Engineer: The target is an RNHCP domain-containing protein from Syntrophomonadaceae: MLKPEGVKLSIQCPACKRSSEEYSWTMKTAAMFSIGEDTCPGVLQVMLATLDGEGEYFDGYRMVCPRCHNGVNFDEIQLPAEEEIRAYAEAAGEEYRNLWL

The starting nanobody, numbered sequentially, is: EVQLVESGGGLVQPGGSLRLSCAASDYTISRFNVGWYRQAPGKGREFVAAISRRGRPKYADSVKGRFTISRDNSKNTVYLQMNSLRAEDTAVYYCAARDPDDFHSLYWGQGTQVTVSS

Co-folded model of the target and the binder:
Amino acid sequence: MLKPEGVKLSIQCPACKRSSEEYSWTMKTAAMFSIGEDTCPGVLQVMLATLDGEGEYFDGYRMVCPRCHNGVNFDEIQLPAEEEIRAYAEAAGEEYRNLWL
Amino acid sequence: EVQLVESGGGLVQPGGSLRLSCAASDYTISRFNVGWYRQAPGKGREFVAAISRRGRPKYADSVKGRFTISRDNSKNTVYLQMNSLRAEDTAVYYCAARDPDDFHSLYWGQGTQVTVSS
């Protein structure tokens, strides 16, 4: 099981204003956009790259809200606090941090 | 629309080297993050390496230390230097550009065959 247990990180949808956990955003996004064989990275990976000043590779990354199903650009979301993202990433583990679907 | 042309493939012995090139049809390659993917017979297409617009590389674990990706924007070209080649590297290699406004849109080249055999 890849889902991080005992922790979650909430992301508010800029369209419907509802919040959902990062895992749900990642799974819905990959379901929409993956064309197979590790072509769609998880949302956590994009957040970490952005915090580390390495987000350029992910320019144009779009996400799909698991509640309203609207596509949103990653640049439109309010990032959670850096400390919250990094604590979530540590708890989620290396395999999940590097997930491509 | 970007058109990409791969070249540099061929037949090489195990332990050998090849350099692949991915040339864009115009002067726009500097606007894209560019990656290499490969597809062996009977398998799906897999990520090999990518280079960001600012030159930051990323590699699949299976090629790290053996392959080097680079870009030369003045020549509108991205290169994949492949060293210490193994039979498992045999595949058609494709370059792909990722749209700077839509990460999920990939523009693919036609592919170049790499065969590693005695």

Analyst: All structures and outcomes here are computed predictions, with no experimental check.

Engineer: The first trial is N33D/H104Y. What do the old residues touch?

Analyst: The binder's Asn33, in CDR1, hydrogen-bonds to the backbone of target Glu56 and Tyr57. Its CDR3 His104 lies against target Phe33, Tyr61 and Arg62. Predicted binding is reduced, with no reliable pose, so the starting design remains the running best. Aspartate may be repelled by Glu56, though neither change is tested alone.

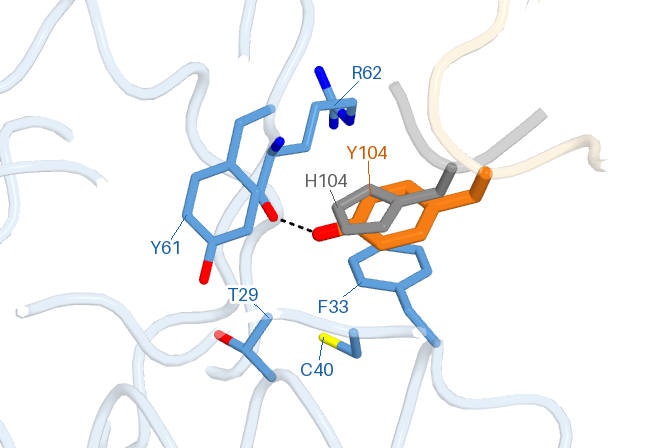
H104Y near target Phe33, Tyr61 and Arg62, with the old side chain gray, the new one orange and the target blue. These views use one predicted model apiece and draw its polar contacts as dashes; the discussion ignores those that don't recur across predictions.

Engineer: What about S52D/F103D?

Analyst: Binder Ser52, in CDR2, grazes target Glu56 and Tyr57, while Phe103 nestles among target Pro41, Tyr57, Phe58, Gly60, Tyr61 and Trp100. The predicted loss is large, and the placement uncertain. Putting a charge in that aromatic pocket is probably costly.

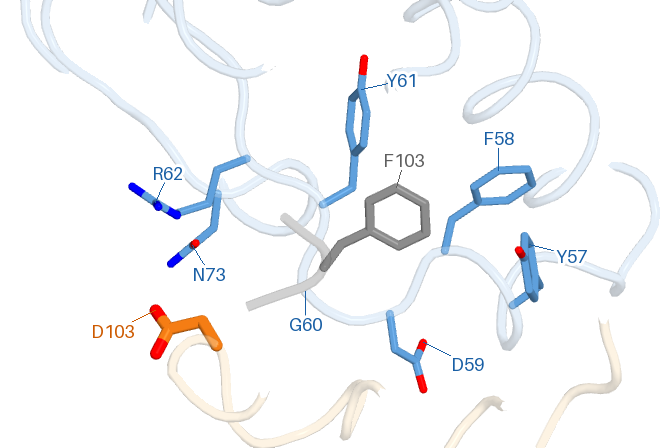
F103D overlaid on the earlier pose, near target Tyr57, Phe58 and Tyr61.

Engineer: And R54Q/R98L/D102V?

Analyst: Binder Arg54 and Asp102 form salt bridges with target Glu56 and Arg62 respectively; binder Arg98 brushes target Thr39, Tyr57 and Trp100. This is expected to be a much weaker binder, without a dependable pose. Removing both bridges could matter, but the three effects cannot be separated.

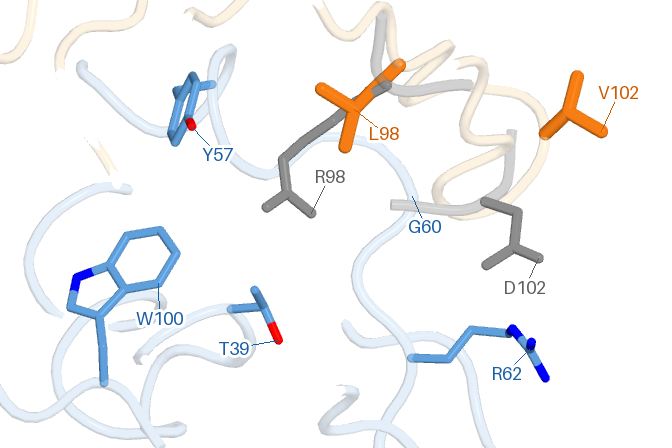
R98L/D102V overlaid on the earlier pose, near target Thr39, Arg62 and Trp100.

Engineer: How does F103Y/L106D fare?

Analyst: Binder Phe103 fills the aromatic pocket, and Leu106 has no lasting contact. The pair is predicted to destabilize the complex, leaving its geometry unresolved. The pocket may accommodate tyrosine's hydroxyl poorly.

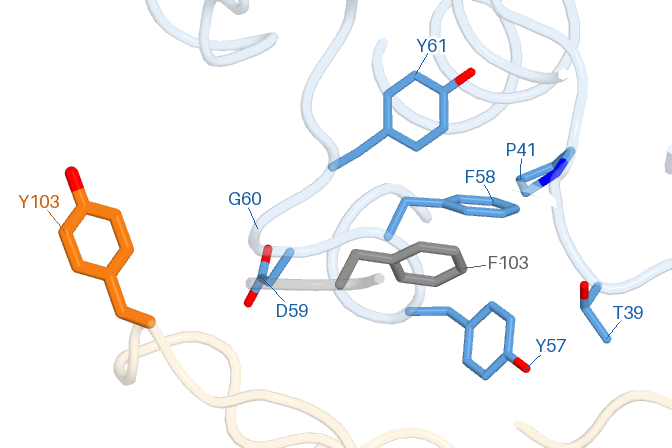
F103Y overlaid on the earlier pose, near target Pro41, Phe58 and Tyr61.

Engineer: Suppose the pair is S52M/F103Y.

Analyst: That replaces the binder's lightly touching Ser52 and the same pocket ring. Predicted binding is reduced, with no trustworthy pose. Two losses sharing F103Y cast suspicion on the hydroxyl, without isolating it.

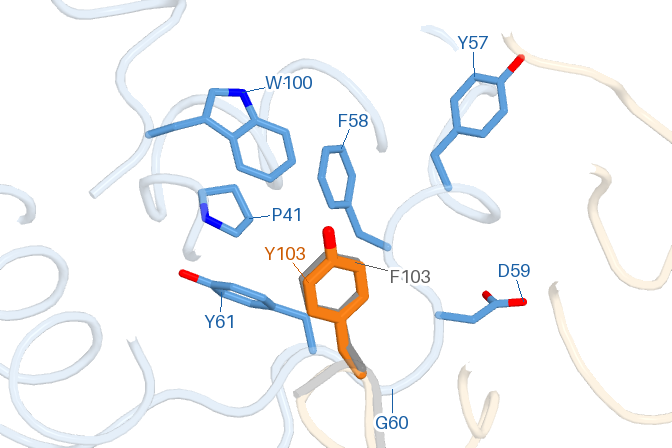
F103Y near target Pro41, Phe58, Tyr61 and Trp100.

Engineer: What happens with D101Y/H104M?

Analyst: Binder Asp101 skims target Gly60, and His104 both packs against and hydrogen-bonds to target Arg62. The result is a large predicted loss and no settled pose. Methionine offers neither a flat ring nor a comparable hydrogen-bonding group, which may contribute.

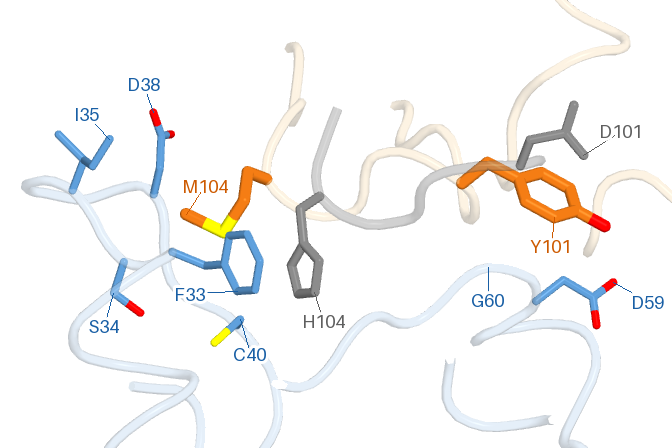
D101Y/H104M near target Phe33, Asp59 and Gly60.

Engineer: And R53Y/H104G/L106Y?

Analyst: Binder Arg53 pairs with target Asp59, His104 rests against target Phe33, Tyr61 and Arg62, and Leu106 has no steady partner. Predicted binding is sharply reduced, and the docking is uncertain. Glycine gives up all side-chain packing and may loosen CDR3, while the salt bridge also goes.

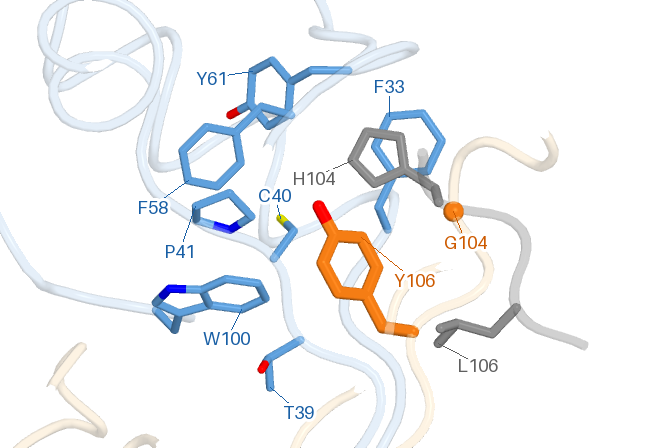
H104G/L106Y near target Phe33, Thr39 and Tyr61.

Engineer: What does R56H/H104I do?

Analyst: Binder Arg56 leans on target Glu54, and His104 occupies the patch by target Tyr61. A weaker binder is expected, with no convincing pose. Branched isoleucine may fit poorly where a ring sat. With every change so far discarded, the starting design is still the running best.

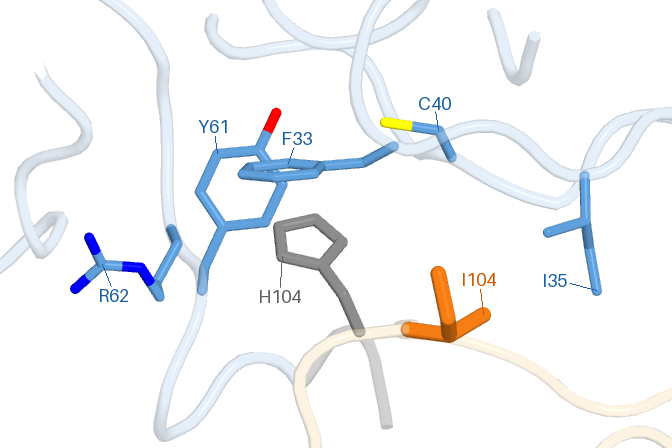
H104I near target Phe33, Tyr61 and Arg62.

Engineer: How about P100S/D102N?

Analyst: In CDR3, Pro100 just reaches target Asp59 and Gly60, and Asp102 bridges to target Arg62. The predicted gain is large, making this the running best. Ser100 forms a backbone-to-backbone hydrogen bond with Gly60, while Asn102 only grazes that glycine. Binder Ser52 now packs against target Tyr57, and binder Arg56 gains a salt bridge with target Glu56 as binder Arg54 loses its packing there. Replacing proline frees a backbone NH and may let the loop settle. The changes share the credit, but the Arg62 bridge appears dispensable.

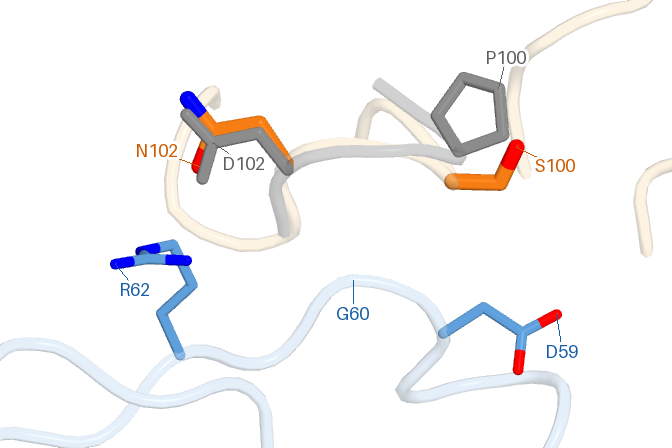
P100S/D102N near target Asp59, Gly60 and Arg62.

Engineer: Building on that, what about R56Y/P57S?

Analyst: Besides bridging to target Glu56, binder Arg56 hydrogen-bonds to target Gly53 and Tyr57. Binder Pro57 lightly touches that tyrosine. The changes are predicted to destabilize the complex greatly, leaving no reliable pose. Losing the charge pair and proline's rigidity could both unsettle CDR2.

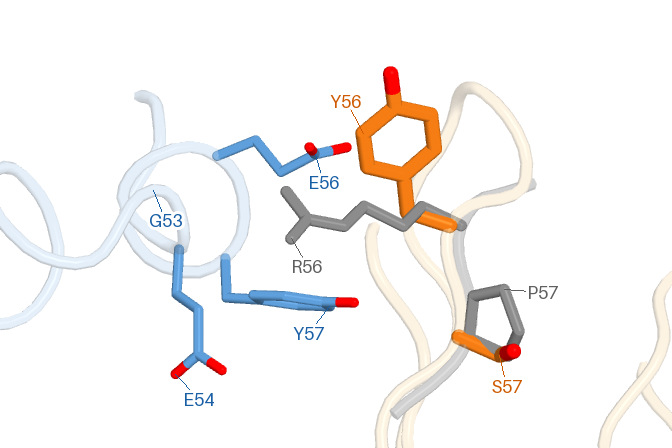
R56Y/P57S overlaid on the earlier pose, near target Gly53, Glu56 and Tyr57.

Engineer: And N33D/S100K/H104Y?

Analyst: Binder Asn33, Ser100 and His104 hydrogen-bond to the target backbone at Glu56, Gly60 and Arg62 respectively. Predicted binding is greatly reduced, with placement unclear, so the running best stands. Aspartate cannot donate a hydrogen bond as asparagine does, and lysine may crowd the loop.

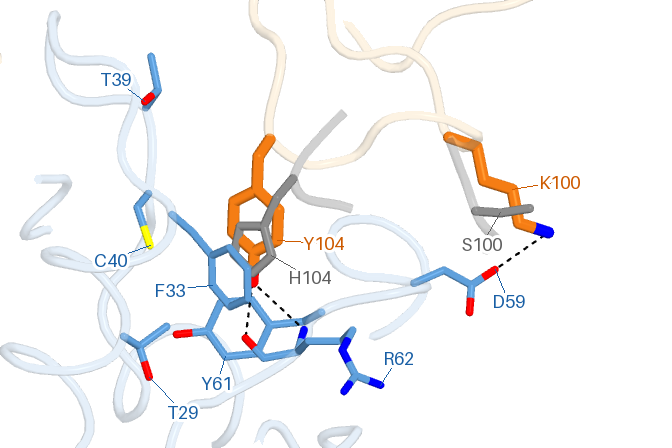
S100K/H104Y near target Phe33, Asp59, Tyr61 and Arg62.

Engineer: What comes of T28S/R53H/H104Y?

Analyst: In the running best, neither Thr28 nor Arg53 holds a steady contact, and His104 keeps its usual patch. Predicted binding is improved, and all three changes carry forward. Ser28 has no stable partner, His53 hydrogen-bonds to target Asp59, and Tyr104 retains histidine's contacts. Binder Asn33, Ala50 and Ser52 gain interactions with target Tyr57, while Arg98 and Leu106 let go of target Thr39. The larger ring may fill its patch better, and the earlier losses with H104Y may owe more to N33D.

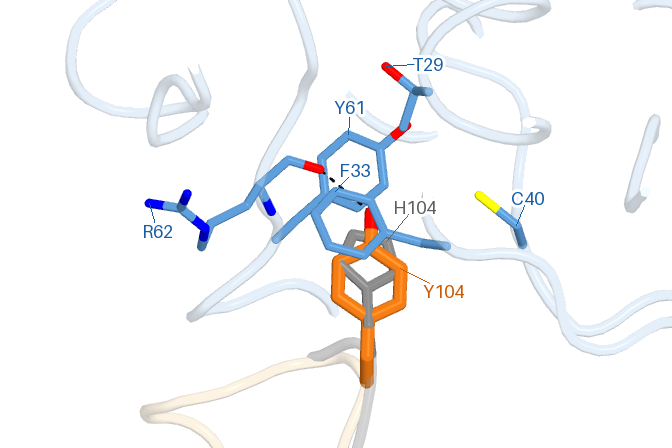
H104Y near target Phe33, Tyr61 and Arg62.

Engineer: What about S100D/D101Y?

Analyst: Binder Ser100 bonds through its backbone to target Gly60, which Asp101 brushes. A much weaker binder is expected, so both changes are dropped. The new residues keep those same contacts, leaving the loss unexplained, though Asp100 might be repelled by target Asp59.

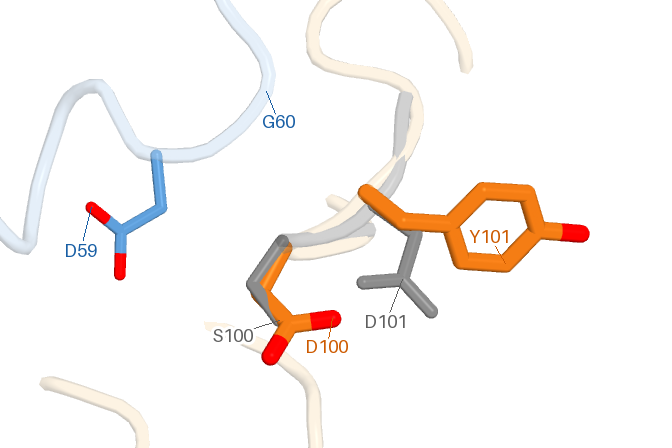
S100D/D101Y near target Asp59 and Gly60.

Engineer: And H53R/Y104H?

Analyst: Binder His53 bonds to target Asp59, and Tyr104 lies against target Phe33, Tyr61 and Arg62. Reverting them brings a large predicted loss. Arg53 forms a salt bridge and His104 keeps the same partners, but binder Asn33 and Ala50 lose contacts with target Tyr57. Since Ser28 remains, the earlier gain probably depends on His53, Tyr104 or both, and they stay.

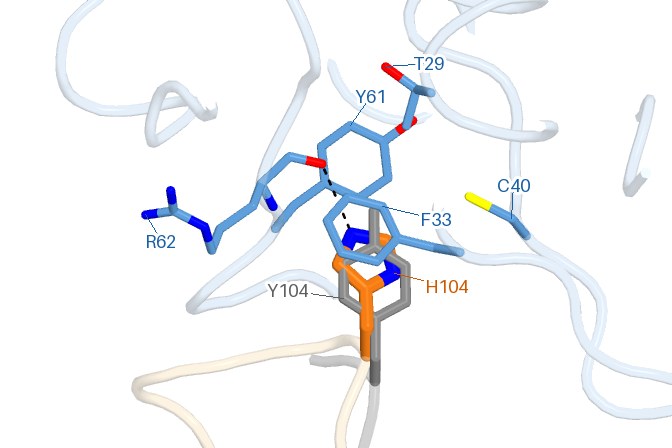
Y104H near target Phe33, Tyr61 and Arg62.

Engineer: How does A50Y/K58N/Y104F compare?

Analyst: Binder Ala50 and Lys58 flank target Tyr57, and Tyr104 hydrogen-bonds to the backbone of target Arg62. Predicted binding is much reduced, leaving the running best in place. Phe104 keeps the packing and reaches target Cys40, but lacks that bond. Tyr50 and Asn58 still touch Tyr57, and binder residues 56 and 57 gain contacts there, yet Asn33 and Ser52 lose hydrogen bonds. The missing hydroxyl or extra bulk at position 50 could be responsible.

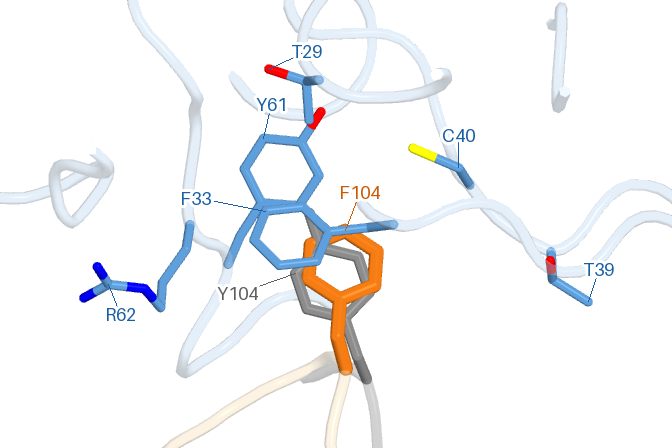
Y104F near target Phe33, Cys40, Tyr61 and Arg62.

Engineer: And I51M/N102F?

Analyst: Binder Ile51 grazes target Tyr57, and Asn102 grazes target Gly60. The pair is predicted to stabilize the complex and is kept. Met51 remains peripheral, while Phe102 packs against target Phe33. That aromatic contact is the likelier reason, although it is not isolated.

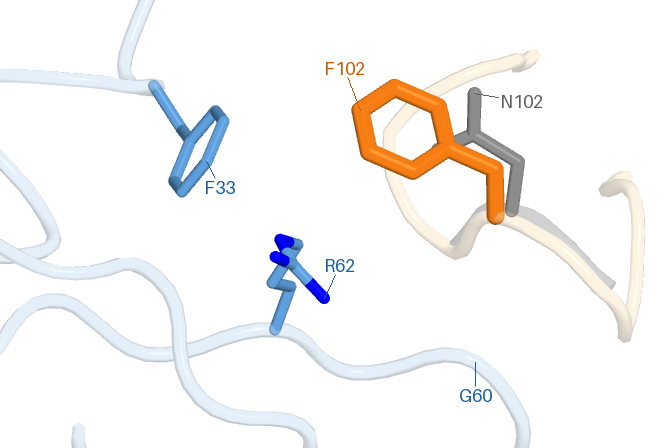
N102F near target Phe33, Gly60 and Arg62.

Engineer: Which design is best overall?

Analyst: The one carrying T28S/I51M/R53H/P100S/D102F/H104Y, with a confidently modelled interface and a large predicted gain over the start: EVQLVESGGGLVQPGGSLRLSCAASDYSISRFNVGWYRQAPGKGREFVAAMSHRGRPKYADSVKGRFTISRDNSKNTVYLQMNSLRAEDTAVYYCAARDSDFFYSLYWGQGTQVTVSS

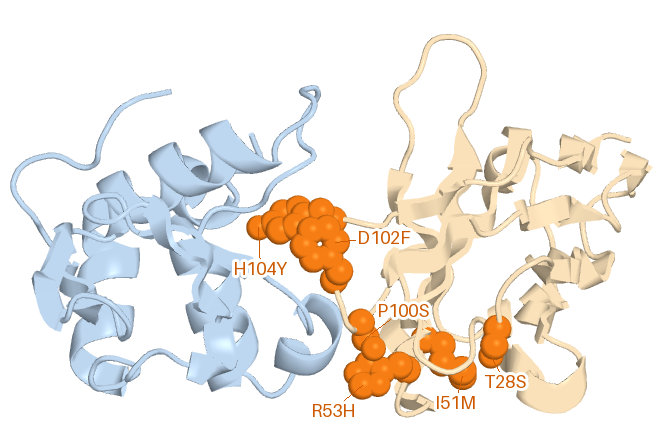
The final complex, with the target pale blue, the binder pale orange and changed side chains as orange spheres.

Engineer: So what does this target want from a binder?

Analyst: The predictions favor an aromatic CDR3: Phe103 in the pocket formed by target Pro41, Phe58, Tyr61 and Trp100, Phe102 against target Phe33, and Tyr104 combining packing with a hydrogen bond to target Arg62. Binder Ser100 adds a backbone bond to target Gly60. Around target Tyr57, they favor compact residues at binder positions 33, 50 and 52, while binder His53 and Arg56 meet the target's acidic Asp59 and Glu56.

They disfavor aspartate at binder positions 33, 52, 100 and 103, tyrosine at 103, and nonaromatic residues at 104. All these preferences are inferred from combined changes, so each is tentative.